Q: What are the two sequences?

A: The target is a helix-turn-helix transcriptional regulator from Microbacteriaceae: MSAPIKPMLMLEPPRRQKTFMGLLTPVQAARSIGVSVPELDAMRVAGNGPAAFALTSRVVRYSPAEVAAWKASQVAS

The starting binder is a nanobody, numbered sequentially: QVQLVESGGGLVQAEGSLRLSCLVSGDISGVYLIGWYRQAPGKQREFVARITALGTINYADSVRGRFTISKDNSKKTLYLQMGSLQPEDTAVYYCRLNYGGGYWGQGTQVTVSS

Co-folded model of the target and the binder:
């Protein structure tokens, strides 16, 4: 196992060009942050959770980067 | 210390527009969210709009398409452009940072007459 190499994708702001990751389903995002899907949905409606992307009026997805940023903010003092 | 000062509220007729501002002072490193909430008399405070540190924007369903949130980092100011205002939008509007226990401003009153 070795880390992927991203040495020369210099198109972007270095600190923002993280590896693109696919979007997470609500189940995957809820699992990642340790809550149930209903709790994650309530957090979304209240504006308290990781940013969500409404692909349709019925389909919501989460970015791994947004979930990670949200989690980091929860441990900051 | 972080302080938030809202401004731009007022009385406006239905279908009118208003622009709210929230001036942020202090160190906001590590903040994931900044956004707007509102509270109508006798109701609980509700989410309106927010921007994340990564730039992602979300709106409450009730305001999507009518309100636009934005920020100007150089002025440390968060904005809410409100259009197509209806009497149901009448509320005190609060700016909020989600950091530590959360920071709130004092609120600015928006009143939409019919």
């Amino acid at each position: 196992m070795s880390a992927p190499i991203k040495p020369m994708l210099m198109l972007e702001p270095p600190r923002r060009q993280k590896t693109f990751m696919g979007l997470l389903t609500p189940v995957q995002a809820a699992r990642s942050i340790g809550v149930s899907v209903p709790e994650l949905d309530a957090m979304r409606v209240a504006g308290n959770g990781p940013a969500a992307f409404a692909l349709t009026s019925r389909v919501v997805r989460y970015s791994p980067a947004e979930v990670a940023a949200w989690k980091a903010s929860q441990v900051a003092s | 210390q972080v302080q938030l000062v809202e401004s731009g509220g007022g009385l406006v007729q239905a279908e009118g527009s208003l622009r709210l501002s929230c001036l942020v002072s202090g160190d906001i490193s590590g903040v994931y969210l900044i956004g707007w909430y509102r509270q109508a008399p006798g109701k609980q405070r509700e989410f309106v709009a927010r921007i994340t540190a990564l730039g992602t924007i979300n709106y409450a369903d009730s305001v999507r398409g009518r309100f636009t949130i934005s920020k100007d980092n150089s002025k440390k100011t968060l904005y809410l452009q409100m259009g197509s205002l209806q009497p149901e939008d009448t509320a005190v509007y609060y700016c909020r940072l989600n950091y530590g226990g959360g920071y709130w401003g004092q609120g600015t009153q928006v009143t939409v007459s019919s």

Q: Where is the site?

A: It spans the target's helical R44 to A46, loop G47 to A52, strand residue F53, and one helix face from A65 into the tail ending at S77. All structures and outcomes here are computed and may not reflect real binding.

Q: The binder's CDR1 residue L33 rests against target N48. Would L33N leave predicted binding unaffected?

A: Yes, essentially, so the start remains the current lead. The pose shifts: N33 grazes target W70 and S73, while binder Y32 loses its contacts with target P50, A51 and E66.

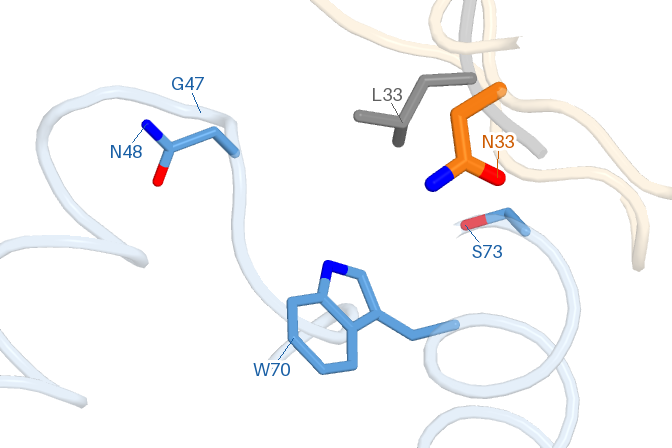
L33N near target G47, N48, W70 and S73, with the old side chain gray, the new orange and target residues blue. Here and below, any dashes link polar atoms that lie close in one sampled model; the description keeps to bonds found in a majority of the models.

Q: In CDR2, L54 lies against target A65, E66 and A69. Does L54A enhance predicted binding?

A: No, it reduces it sharply, leaving no reliable pose. Alanine is probably too short to cover this helix surface.

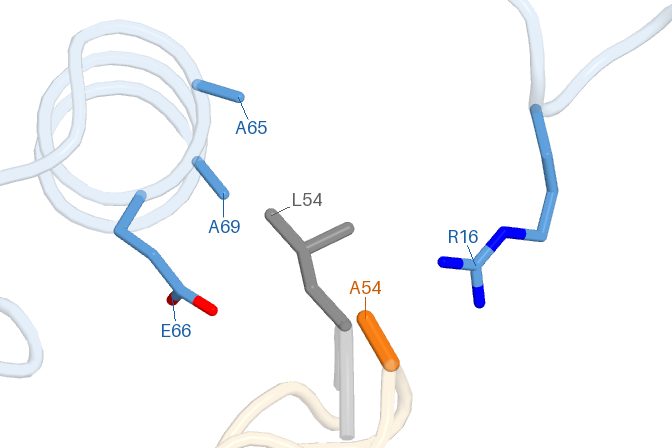
L54A overlaid on the earlier pose, near target A65, E66 and A69.

Q: CDR2's T56 touches target A51 and F53 and hydrogen-bonds to E66. Is T56D predicted to be favourable?

A: No, strongly unfavourable, with no dependable placement. Aspartate likely repels the glutamate that threonine's hydroxyl could bond to.

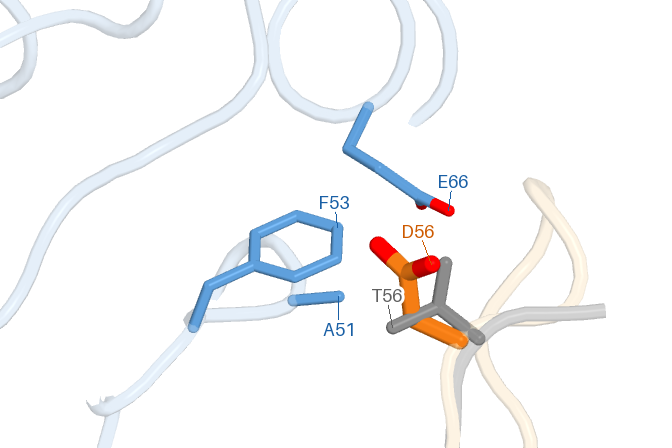
T56D overlaid on the earlier pose, near target A51, F53 and E66.

Q: CDR1's Y32 contacts target P50, A69 and W70, and hydrogen-bonds to E66 and the A51 backbone. Is Y32W a poorer predicted binder than the current lead?

A: Yes, poorer, and its pose is uncertain. Tryptophan is bulkier and lacks the hydroxyl; either could matter.

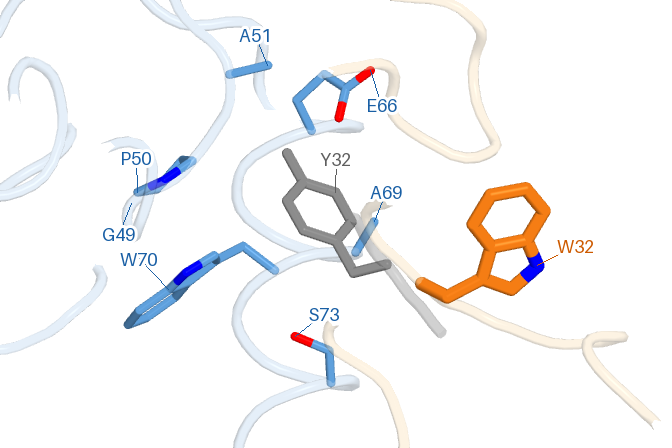
Y32W near target P50, A51, E66, A69 and W70.

Q: Would Y32F, at that same tyrosine, leave predicted binding unaffected?

A: No, it would drop, again without a settled pose. Only the hydroxyl is removed, suggesting that its hydrogen bonds help hold this arrangement.

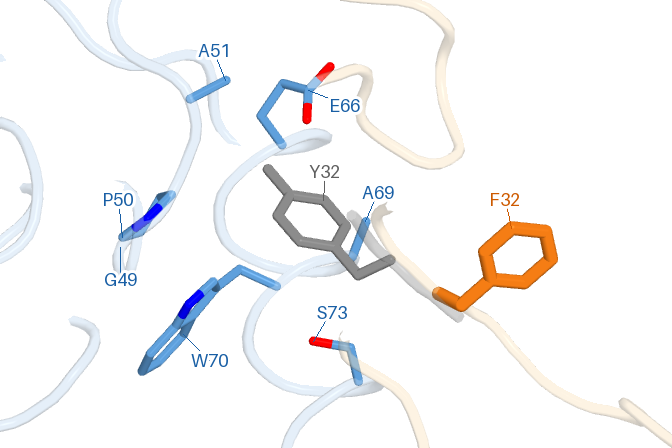
Y32F near target P50, A51, E66, A69 and W70.

Q: CDR1's V31 has no consistent target contact. Does V31P enhance predicted binding?

A: Yes, and this mutant becomes the current lead. P31 sits against target A69 and A72, binder L33 reaches target W70, and binder G100 forms a backbone hydrogen bond with target S73. Binder Y32 gives up its hydrogen bonds and its contact with target P50. Proline may stiffen CDR1 into a shape that suits the helix's small alanines.

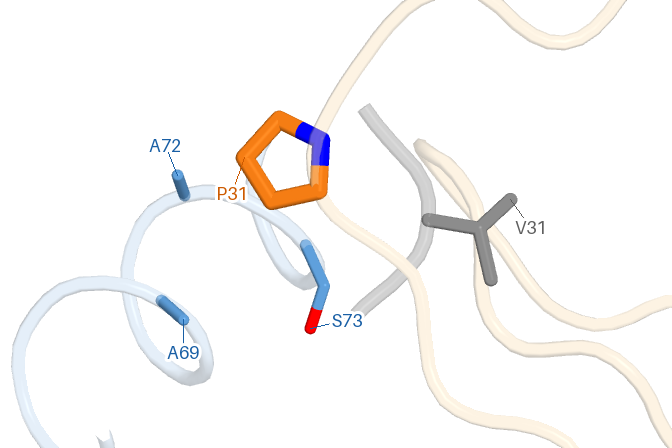
V31P near target A69, A72 and S73, with the old binder overlaid on the new pose.

Q: Binder L54 now touches target A65 and E66. Is L54E predicted to be favourable?

A: No, highly unfavourable, with no credible pose. It probably trades nonpolar packing for repulsion from target E66.

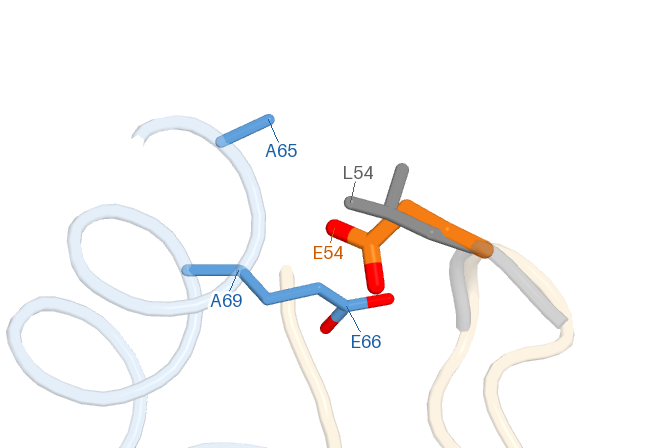
L54E overlaid on the earlier pose, near target A65, E66 and A69.

Q: CDR3's G101 only brushes target S73. Is G101E a poorer predicted binder than the current lead?

A: Yes, far poorer, and it cannot be placed reliably. So faint a contact doesn't explain this; the loop may need glycine's flexibility or dislike the charge.

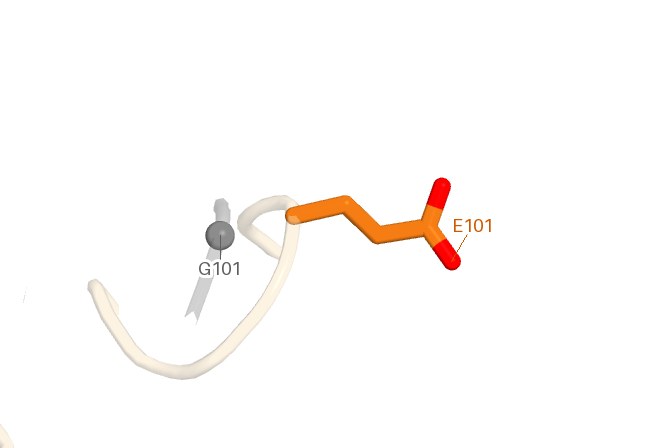
G101E, with no target residue close enough to draw.

Q: CDR3's G100 bonds backbone to backbone with target S73. Would G100R leave predicted binding unaffected?

A: No, it would rise greatly, making this the current lead, with V31P retained. R100 keeps the same bond and adds no steady contact, so the contacts leave the gain unexplained. Its positive charge might complement the target's nearby C-terminus.

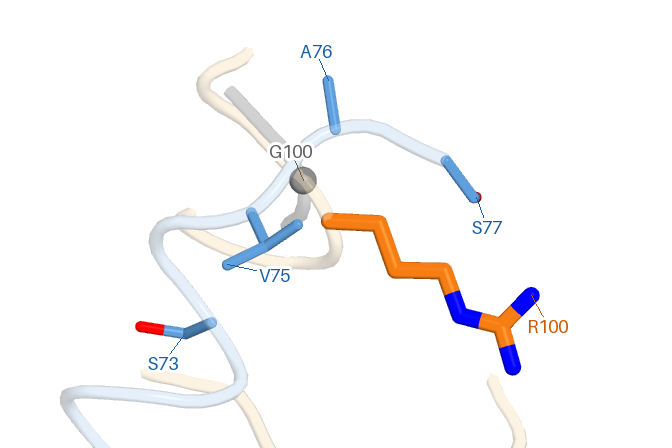
G100R near target S73, V75, A76 and S77.

Q: Binder L33 now leans on target W70. Does L33N enhance predicted binding in this setting?

A: No, it reduces it severely, leaving no trustworthy pose. The swap was harmless when leucine lay beside polar N48 on the target; its greasy side chain apparently matters more against tryptophan.

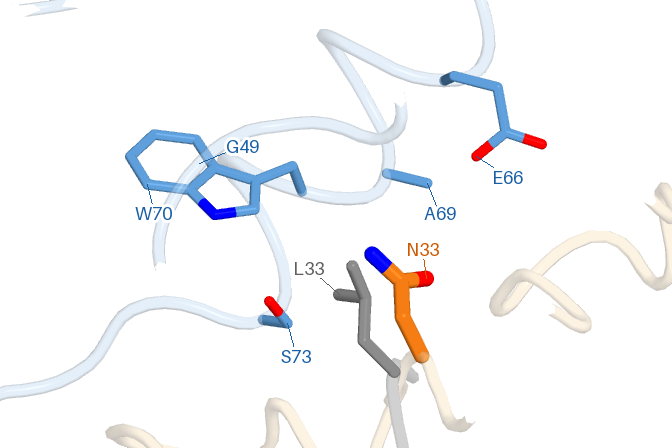
L33N near target E66, A69, W70 and S73.

Q: CDR2's N58 touches target A52 and hydrogen-bonds to its backbone. Is N58W predicted to be favourable?

A: No, very unfavourable, and the placement becomes doubtful. A large indole probably cannot reproduce the small amide's close fit to that backbone.

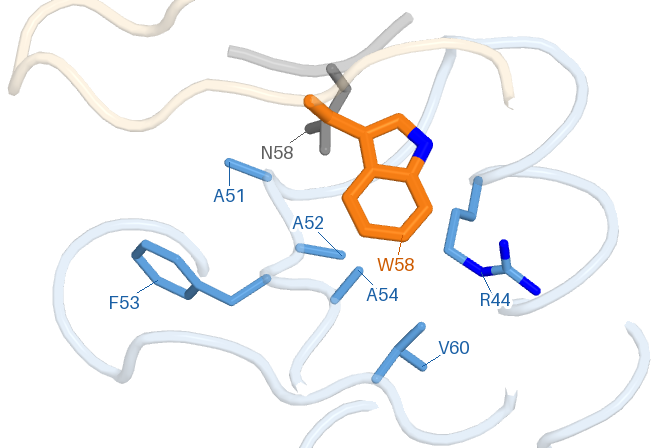
N58W near target R44, A51, A52 and F53.

Q: Binder R100 holds target S73 through their backbones. Is R100F a poorer predicted binder than the current lead?

A: Yes, much poorer, although that bond survives. With glycine also inferior here, charge seems more relevant than bulk.

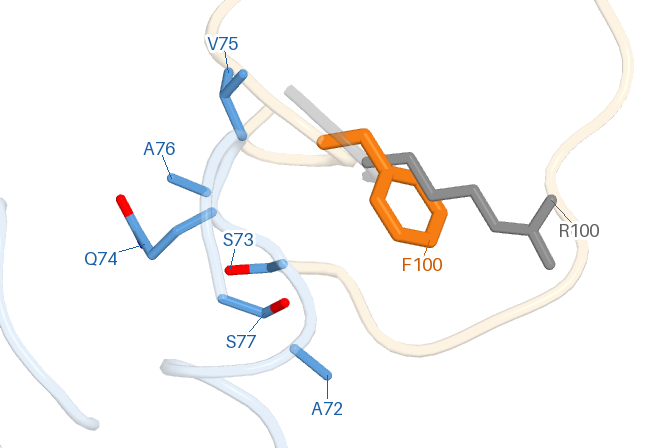
R100F near target A72 through S77.

Q: Would L54H, replacing the binder's leucine against target A65 and E66, leave predicted binding unaffected?

A: No, it would drop steeply, with no convincing pose. Alanine, glutamate and histidine all fare badly, suggesting that this patch wants leucine's size and nonpolar character together.

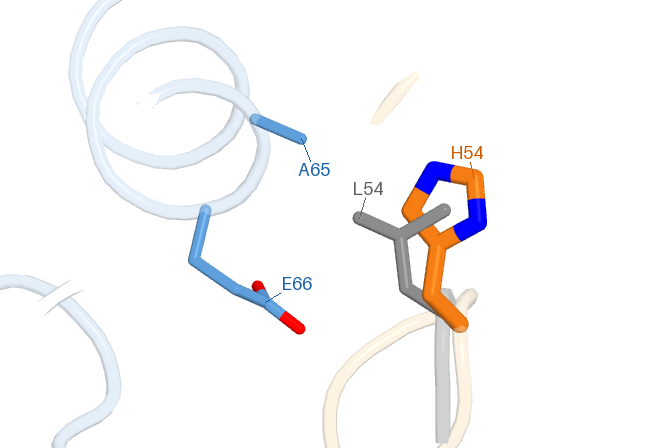
L54H overlaid on the earlier pose, near target A65 and E66.

Q: CDR3's G102 makes no lasting target contact. Does G102D enhance predicted binding?

A: No, it is about unaltered, and the swap is not kept. D102 also stays clear of the target, which may explain the tolerance. Binder R96 gains hydrogen bonds to target N48 and the G47 backbone, and binder N98 to the target's S73 backbone, without net benefit.

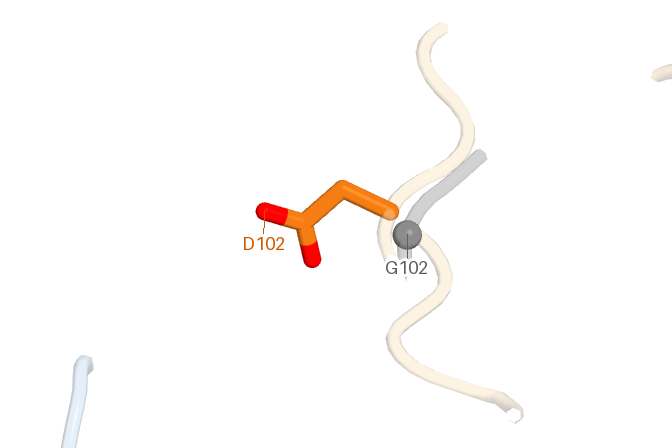
G102D, with no target residue close enough to draw.

Q: Back at binder R100, with its backbone bond to target S73, is R100K predicted to be favourable?

A: It is neutral, so arginine stays. Lysine preserves the bond, and its matching arginine, where glycine and phenylalanine fall short, supports a preference for a long, positive side chain.

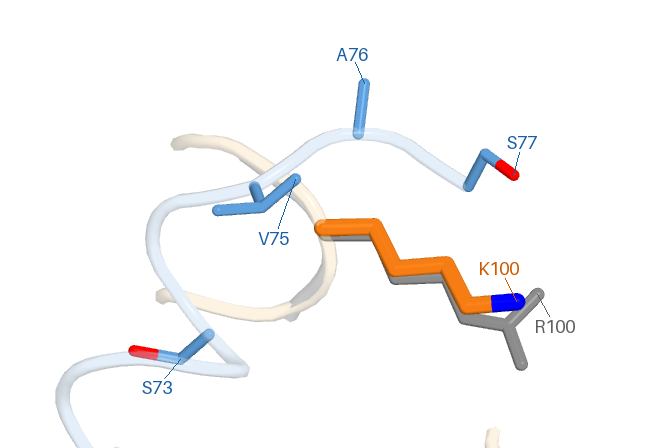
R100K near target S73, V75, A76 and S77.

Q: CDR2's T52 both touches and hydrogen-bonds to target E66. Is T52L a poorer predicted binder than the current lead?

A: Yes, far poorer, with no well-defined pose. Leucine likely crowds the carboxylate while offering it no hydroxyl.

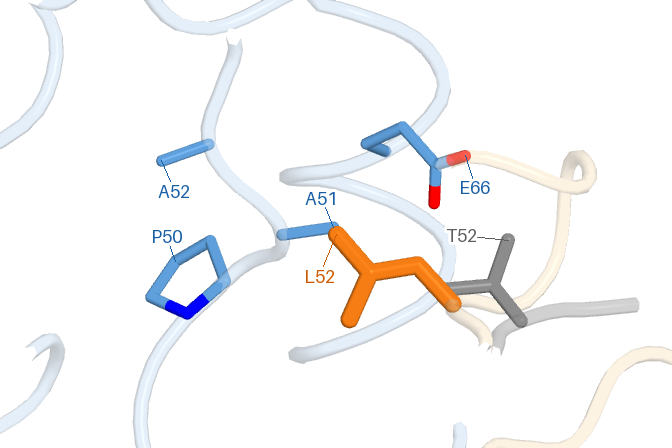
T52L overlaid on the earlier pose, near target P50, A51, A52 and E66.

Q: CDR3's N98 hydrogen-bonds to target Q74. Would N98I leave predicted binding unaffected?

A: No, it would fall heavily, and the pose is unresolved. Isoleucine's side chain cannot hydrogen-bond, and its branching may also distort the loop.

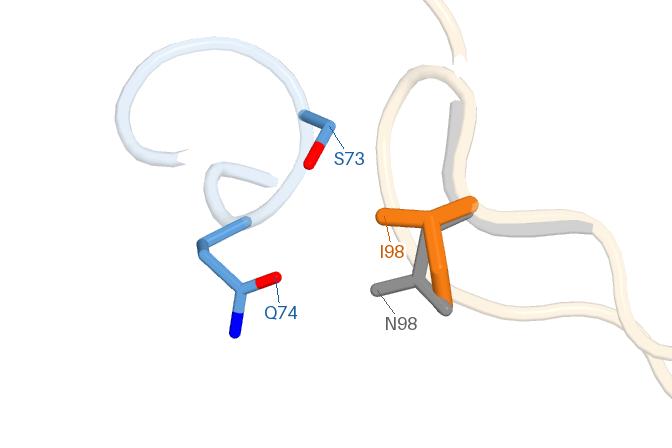
N98I overlaid on the earlier pose, near target S73 and Q74.

Q: The binder's A53, in CDR2, has no regular target contact. Does A53S enhance predicted binding?

A: Yes, and it joins V31P/G100R in the current lead. Serine makes no steady contact either, so the cause is unclear. It might stabilize the loop carrying binder T52 and L54.

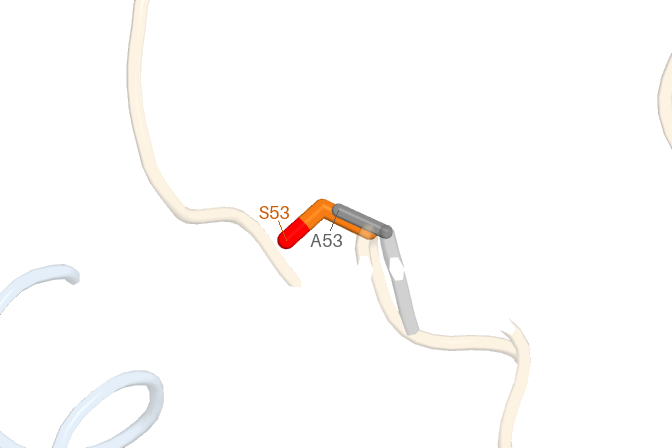
A53S, with no target residue close enough to draw.

Q: Binder P31 sits against target A69 and A72. Is the reversion P31V predicted to be favourable?

A: No, strongly unfavourable, so proline stays. Valine makes no stable contact. Binder Y32 regains its contacts with target P50, A51 and E66, but binder L33 leaves target W70, and binder R100 and G101 lose their backbone bonds to target S73. Proline thus seems to support the way both CDR1 and CDR3 meet the helix.

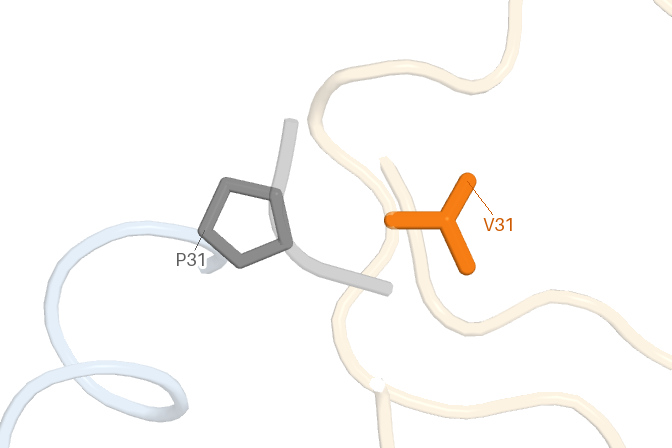
P31V, with the old binder overlaid on the new pose and no target residue close enough to draw.

Q: Which design is best overall?

A: V31P/A53S/G100R, predicted to bind far better than the start, with a confidently modelled interface: QVQLVESGGGLVQAEGSLRLSCLVSGDISGPYLIGWYRQAPGKQREFVARITSLGTINYADSVRGRFTISKDNSKKTLYLQMGSLQPEDTAVYYCRLNYRGGYWGQGTQVTVSS

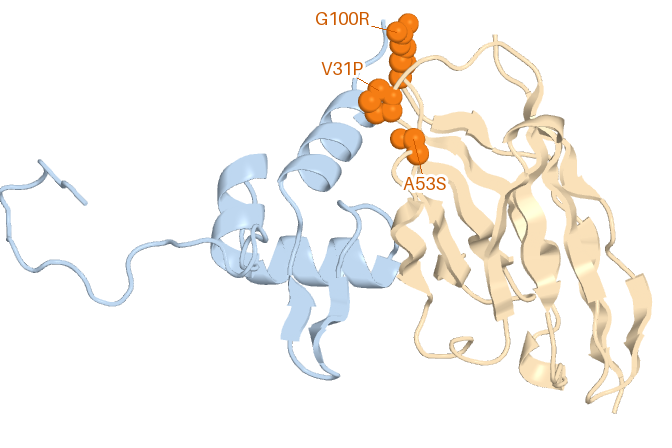
The final complex, target pale blue and binder pale orange, with side chains that differ from the start as orange spheres.

Q: What does this target want from a binder?

A: The predictions favor nonpolar side chains along its helix: the binder's P31 against A69 and A72, L33 against W70, and L54 against A65 and E66. Target E66 also favors small hydroxyl partners, supplied by binder T52 and T56.

The target's A46 to A52 stretch offers mainly backbone. Binder Y37, R50 and N58 hydrogen-bond to it and F47 lies against it, though of these only N58 is tested. In CDR3, the predictions favor polar N98, arginine or lysine at 100, and glycine at 101, with the backbones of 100 and 101 holding target S73. Binder S53 helps without steady contact.

They disfavor acids at binder positions 54, 56 and 101, large hydrophobic replacements at 52, 58, 98 and 100, and shrinking L54 or making either interface leucine polar in the final pose. Binder Y32 is best left alone, although its swaps are tested only in the starting design.